The target is a bacterial DUF433 domain-containing protein, or possibly one domain of it.

Target sequence: MKYVHPRYPRITIDPDVCTGKPCIRGIRFPVTSLLAYLSSGMTYEALLTEFPFLEREDILEALSFSSEMLHENFFRFKKQLNNEVFA

Starting nanobody, numbered sequentially along the chain: QVQLVESGGSLVQPGGSLRLSCAASGRTFGLYAMGWFRQAPGKEREFVAAISSSGGSTNYADSAKGRFTLSRDNTKNTVYLQMNSLKPDDTAVYYCAAAPFDFDLDDERNYFYWGQGTQVTVSS

Predicted starting complex, target first:
């Protein structure tokens, strides 16, 4: 079943595309691969040149999506830890 | 962007050996996993072998296991496919391809850049 997050319309999750990893606009290009290229030091311009199907807005939205996912996991993890301490 | 050029395709007798090379242009070669695919006349293109971007992991189709060895030299931007114990069924055009990540490398849809192919013919 294909899923598009309501706040991140460029991020798609489709089991038939890269085994359900979050991808850019249904393209076989995962958010995690985009993050890996950025973390290796590629500039936005270099990334857009290397992968012409990407748009600058894709990069920005992927970063926002990743930030949201990291925040959500931290909050869930923090709540679990607090419950264990008081149990 | 990367451009890929295969070489080394030839006519060989059954049981023979052949080494294919794939030369890549561009400064980003080391970021790509590399794969070899082949297409025999009248058949669909099929996976042969793939190597991760670092060279630390290789994957082979069942038809290639034990006979073919894939390696890469990131300082020369080149991938090598050593083919031993060749059979007539190995006759095909062999294509080199590059993928921007290291997973599901047997799926040709994950490869963004392709060479023009090199012909391998195994016949007595």
């Amino acid at each position: 079943m294909k899923y598009v997050h309501p706040r991140y319309p460029r991020i798609t999750i489709d089991p038939d595309v890269c085994t359900g990893k979050p991808c850019i606009r249904g393209i076989r290009f995962p958010v995690t691969s985009l993050l890996a290229y950025l973390s290796s030091g590629m500039t936005y311009e270099a990334l857009l040149t290397e992968f012409p199907f990407l748009e600058r807005e894709d990069i920005l939205e992927a970063l926002s999506f990743s930030s949201e996912m990291l925040h959500e996991n931290f909050f869930r993890f923090k709540k679990q830890l607090n419950n264990e301490v008081f149990a | 962007q990367v451009q890929l050029v295969e070489s080394g395709g030839s006519l060989v007798q059954p049981g023979g050996s052949l080494r294919l090379s794939c030369a890549a242009s561009g400064r980003t070669f080391g970021l790509y996993a590399m794969g070899w695919f082949r297409q025999a006349p009248g058949k669909e293109r099929e996976f042969v072998a793939a190597i991760s971007s670092s060279g630390g992991s290789t994957n082979y189709a069942d038809s290639a296991k034990g006979r073919f060895t894939l390696s890469r030299d990131n300082t020369k931007n080149t991938v090598y496919l050593q083919m031993n114990s060749l059979k007539p069924d190995d006759t095909a055009v062999y294509y080199c391809a590059a993928a921007p990540f290291d997973f599901d490398l047997d799926d040709e849809r994950n490869y963004f850049y392709w060479g023009q192919g090199t012909q391998v013919t195994v016949s007595s």

Every structure and binding outcome here is a computed prediction, untested by experiment.

The starting nanobody, the first template, has no reliable placement on the target, so its residues have no assignable contacts. D102E lengthens an acidic side chain in its CDR3 by one methylene. All told, the variant is predicted to bind more weakly. It too lacks a dependable pose, leaving the loss unexplained, and the edit is dropped.

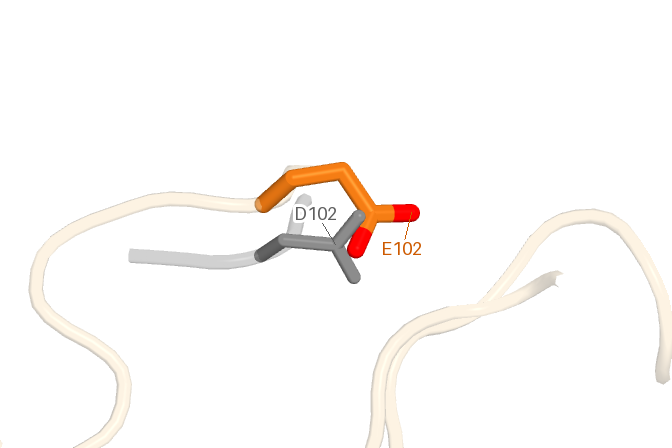
D102E, with no target residue near enough to draw; close-ups show old side chains in gray, new ones in orange and target residues in blue. Each close-up shows one of several predicted models, with close polar atoms joined by dashes; the discussion ignores those that don't recur across predictions.

R109G removes a long, positive CDR3 side chain with no known partner. Predicted binding after the edit is reduced. Glycine may loosen the loop, but no credible complex emerges to support that reading, and the template stands.

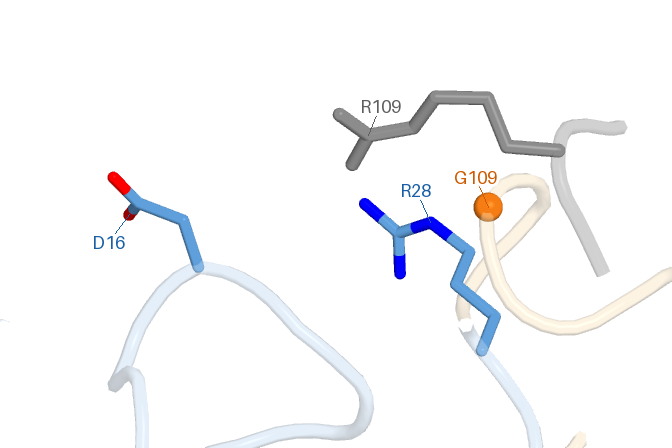
R109G beside target Asp16 and Arg28.

G56D/F103A/R109E/N110D introduces an acid in CDR2 and two in CDR3, while removing an aromatic ring. The old residues have no established contacts. Due to these edits, the modelled interaction is undermined. The binder's placement stays uncertain, so neither the added negative charge nor the lost ring can be blamed. The set is discarded.

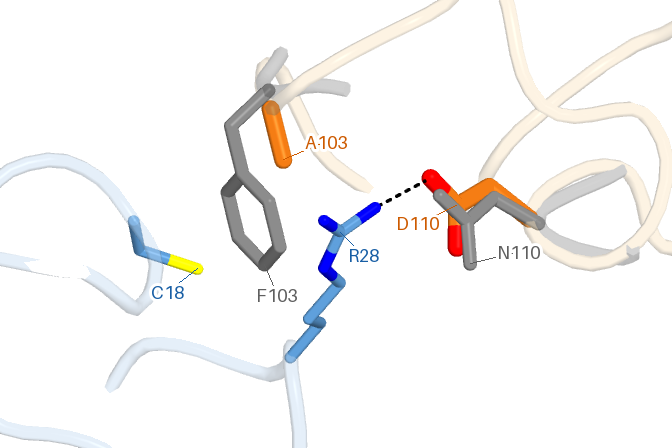
F103A and N110D near target Cys18 and Arg28, with the old binder laid onto the new pose.

R109Y exchanges the same arginine, still without a defined partner, for a neutral aromatic residue. With it, the binder is expected to bind less tightly, and the template is unchanged. Again no pose is trustworthy. Like glycine, tyrosine suggests that simply removing this positive charge is not enough.

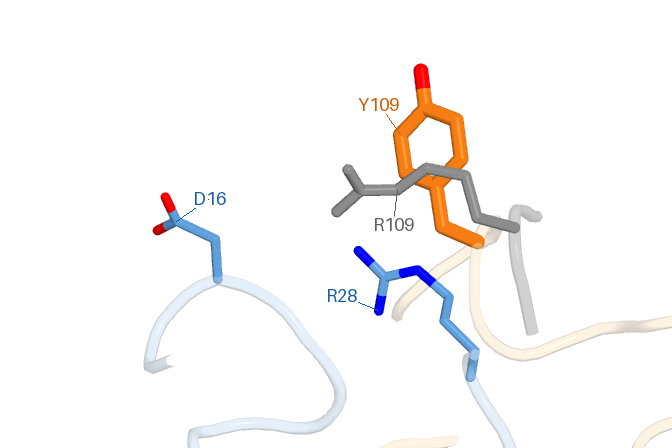
R109Y beside target Asp16 and Arg28.

L31E puts a carboxylate in place of a CDR1 leucine whose contacts are likewise undefined. Overall, the variant is computed to bind more weakly. There is no settled interface to explain why, and leucine stays.

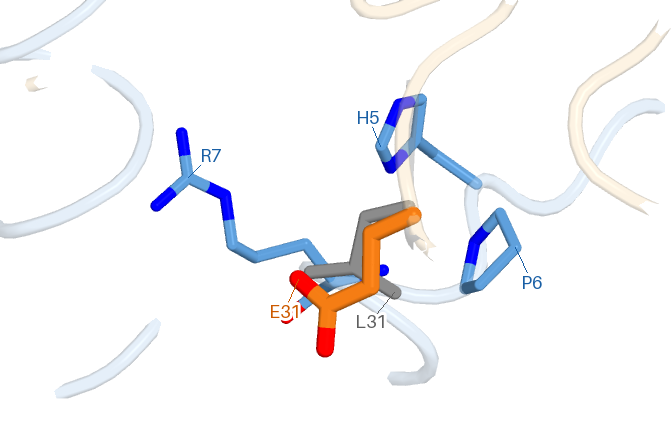
L31E near target His5, Pro6 and Arg7, with the old binder laid onto the new pose.

F101I/R109L/F112H replaces three CDR3 residues without assigned contacts, turning two phenylalanines into isoleucine and histidine, and the arginine into leucine. Predicted binding after these edits is greatly improved, and the variant becomes the template. A defined pose appears: Ile101 rests against target Pro30, Leu109 lies against target Arg28, and His112 hydrogen-bonds to the Arg28 backbone while touching target Phe53. Leucine plausibly suits the arginine's hydrocarbon stem without repelling its charge, and histidine offers both a ring and a polar group. The credit belongs to the three edits jointly.

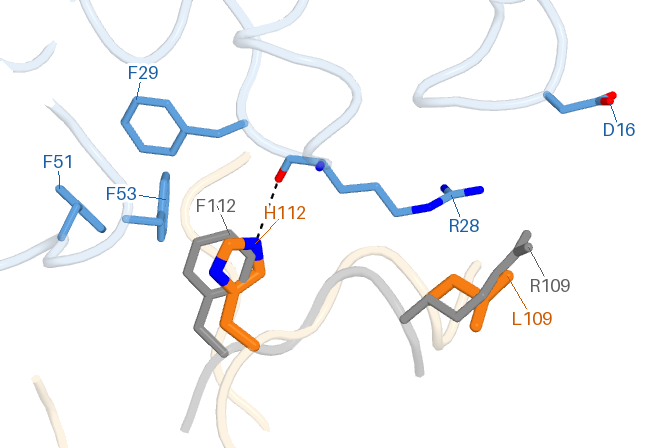
F112H and R109L among target Asp16, Arg28, Phe29, Phe51 and Phe53.

D102E is tried on this template, where Asp102 has no lasting contact with the target. Due to the edit, the predicted interaction is reinforced, and it is carried forward. Glu102 finds no steady partner either, but neighboring Ile101 now packs against target Arg28, so the benefit may come from a shift in the loop. The same edit was unfavorable in the starting nanobody: its value depends on the surrounding sequence.

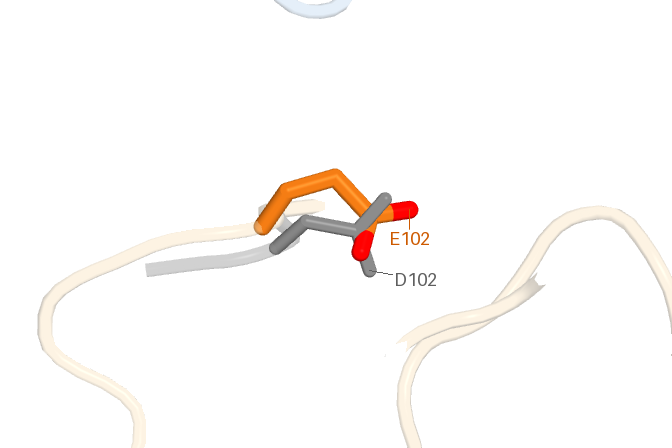
D102E, with no target residue within drawing range.

S52T adds a methyl group to a CDR2 serine that does not consistently reach the target. With it, the binder is expected to bind about as tightly. Threonine also makes no steady contact, which probably explains the indifference, and the template keeps serine.

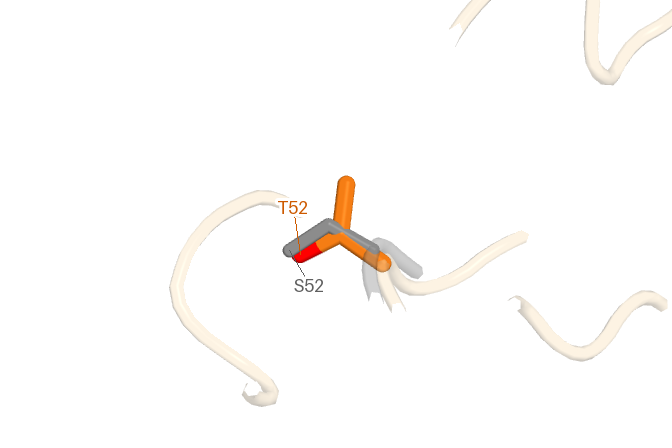
S52T, with no target residue close enough to show.

L31Q/F103L/H112N alters three contacting residues. Binder Leu31 nestles against target Tyr37, Met42 and Glu50, and its backbone hydrogen-bonds to Tyr37. Phe103 leans on target Lys21 and Pro30, while His112 engages the target's Arg28 backbone and Phe53. All told, the variant is predicted to bind far more weakly and is rejected. The pose becomes unreliable. Glutamine may be too polar for the leucine's niche, and asparagine lacks histidine's ring, though the edits cannot be judged separately.

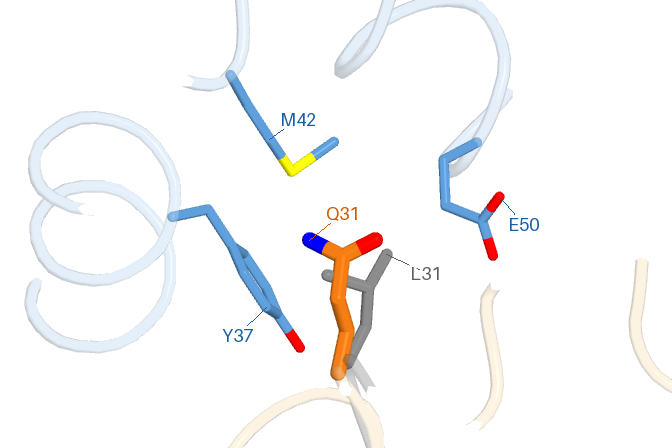
L31Q with target Tyr37, Met42 and Glu50, the variant laid onto the earlier design's pose.

L31N/Y32H/D104L changes that leucine along with two other residues. Binder Tyr32 hydrogen-bonds to target Glu50 and packs against it and Phe51. Binder Asp104 touches and hydrogen-bonds to target Thr19 and forms a salt bridge with Lys21. Modelled binding after the edits is sharply reduced, so the template stays. No dependable pose survives. Likely costs include less hydrophobic surface at position 31, shorter reach at 32, and a leucine at 104 that cannot pair with lysine.

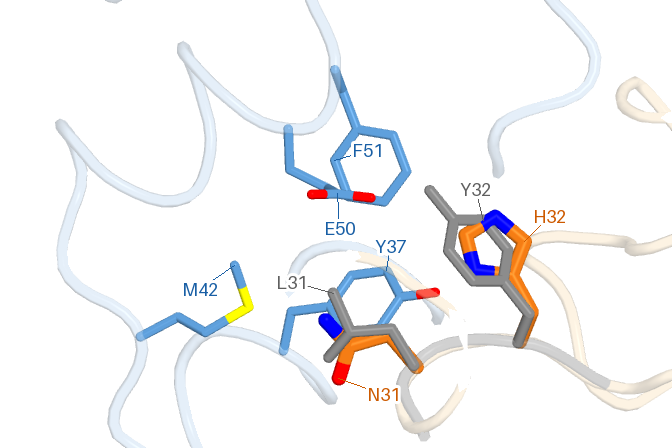
L31N and Y32H with target Tyr37, Met42, Glu50 and Phe51, the variant laid onto the earlier design's pose.

L109Y/H112R/Y113E replaces the leucine lying on target Arg28, the histidine bridging Arg28 and Phe53, and a tyrosine that only grazes target Glu50. Due to these edits, the computed interaction is severely undermined, and none is kept. The binder can no longer be placed with assurance. In the template's pose, Arg112 would sit near target Arg28 and Glu113 near target Glu50, so repulsion between like charges is a possible cause, as is the bulk of Tyr109.

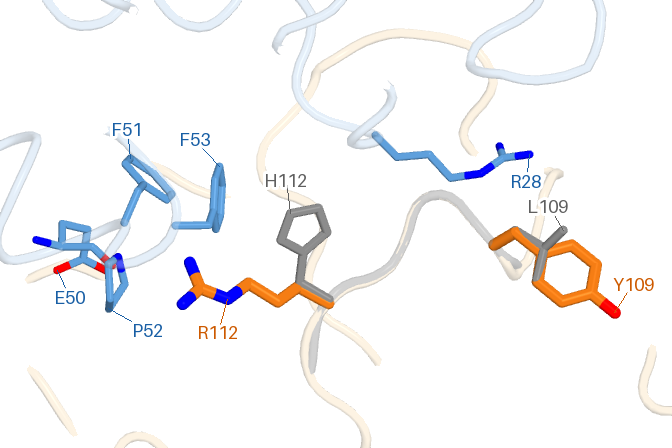
H112R and L109Y with target Arg28, Glu50, Phe51, Pro52 and Phe53, the variant laid onto the earlier design's pose.

Y32F/P100S/D107Y removes the tyrosine hydroxyl available to target Glu50 and changes two CDR3 residues. Binder Pro100 sits against target Phe29, Tyr37 and Phe51, with a backbone hydrogen bond to target Ser33, and binder Asp107 forms a salt bridge with target Arg28. With these edits, the binder is expected to bind much less tightly, and the template stands. The pose is again uncertain, perhaps because a hydrogen bond, a charge pair and a rigid ring among aromatics are given up together.

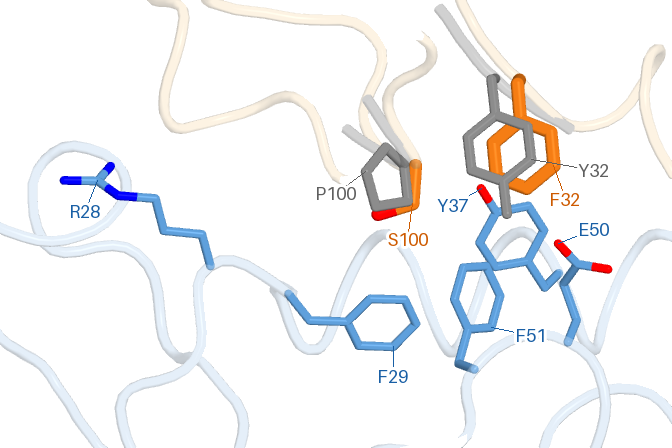
P100S and Y32F among target Arg28, Phe29, Tyr37, Glu50 and Phe51.

S53A/S54D/F103A/D106E changes two CDR2 serines and a CDR3 aspartate, none in steady contact, and truncates Phe103, which rests on target Lys21 and Pro30. Taken together, the variant is predicted to bind more strongly and becomes the template. Ala103 merely brushes target Ser33, and the other three new residues have no stable partners.

The interface shifts elsewhere, however. Binder Ile101 leaves target Arg28, packs on Ala36 and takes over the backbone hydrogen bond to Ser33 from binder Pro100, which also loses target Phe51. Binder Gln1 gains a hydrogen bond to the backbone of target Thr49. Removing the phenyl ring may let CDR3 settle against the target's helix, but no variant tests that edit alone.

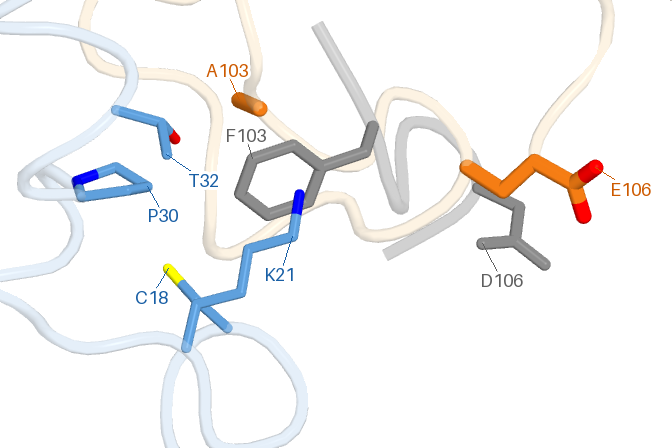
F103A and D106E with target Cys18, Lys21, Pro30 and Thr32.

A33S adds a hydroxyl to a CDR1 alanine with no persistent target contact. Predicted binding after the edit is essentially unchanged. The serine gains no steady partner, so its hydroxyl apparently adds little, and alanine is retained.

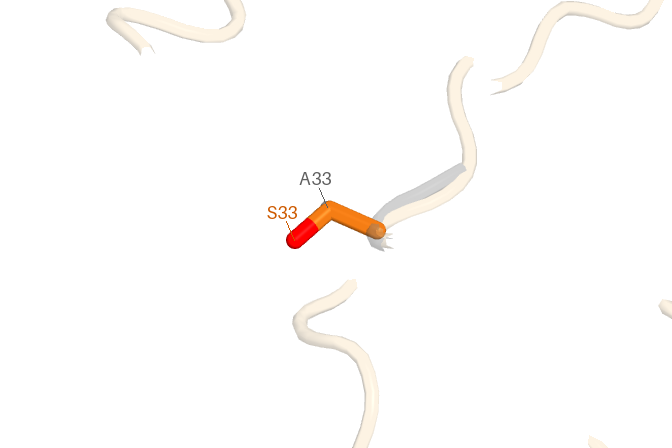
A33S, with no target residue near enough to draw.

P100V/D107E/L109A/Y113Q edits the proline lying against target Phe29 and Tyr37, the aspartate and leucine that hold target Arg28, and the tyrosine skimming target Glu50. Due to this set, the modelled interaction is badly undermined, and it is dropped. No convincing pose remains. Valine keeps hydrophobicity and glutamate keeps charge, so loop shape and side-chain reach may matter, although the packing lost with Ala109 could also account for the result.

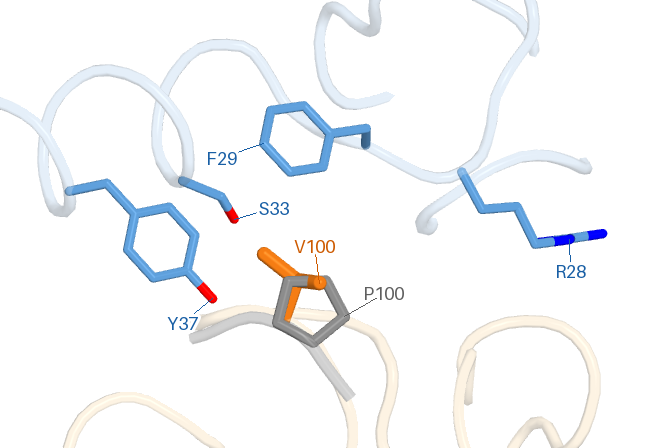
P100V among target Arg28, Phe29, Ser33 and Tyr37.

S52T is tried on the current template, where binder Ser52 still has no steady contact. With the edit, the binder is expected to bind roughly as tightly. Threonine again finds no partner, consistent with a position outside the interface, and is not adopted.

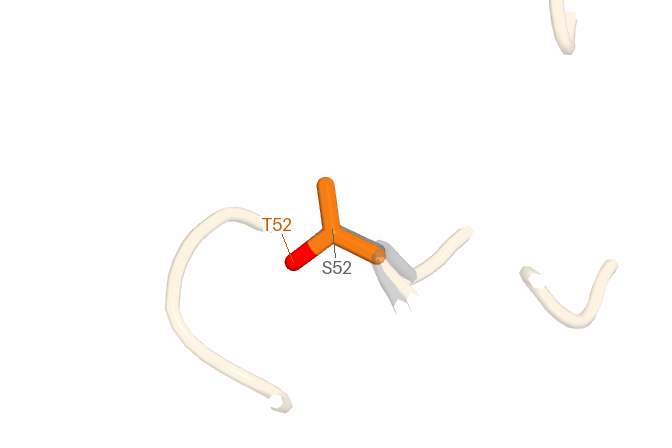
S52T, with no target residue in drawing range.

The best design overall carries S53A/S54D/F101I/D102E/F103A/D106E/R109L/F112H. It is predicted to bind far better than the starting nanobody, with moderate confidence in the modelled interface.

Final sequence: QVQLVESGGSLVQPGGSLRLSCAASGRTFGLYAMGWFRQAPGKEREFVAAISADGGSTNYADSAKGRFTLSRDNTKNTVYLQMNSLKPDDTAVYYCAAAPIEADLEDELNYHYWGQGTQVTVSS

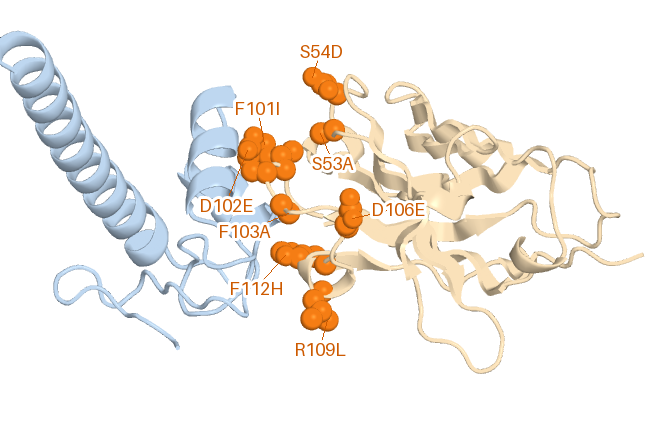
The whole final complex, with the target pale blue, the binder pale orange and side chains that differ from the start as orange spheres.

The predictions favor a binder that surrounds the target's Arg28 with complementary CDR3 chemistry: Asp107 for its charge, Leu109 for packing, Asn110 for a hydrogen bond, and His112 to reach both its backbone and target Phe53. They also favor compact hydrophobic residues at binder positions 100 and 101, with proline against target Phe29 and Tyr37 and isoleucine against Ala36 and Tyr37. The Ile101 backbone bonds to target Ser33 and Tyr37. Next to it, binder Glu102 now packs on target Thr32 and Ser33 and bonds to Lys21 through its backbone, while position 103 can be small.

In CDR1, the models favor hydrophobic Leu31 against target Tyr37 and Met42, and hydroxyl-bearing Thr28 and Tyr32 as donors to target Glu50, with binder Gln1 bonding to Thr49 and Glu50 nearby. The small edits at binder positions 33 and 52 make little predicted difference. What the predictions disfavor, on the evidence of combined edits, is making Leu31 polar, replacing Tyr32, Pro100 or His112, disturbing the Asp107 and Leu109 pair, or bringing like charges up to the target's Arg28 and Glu50.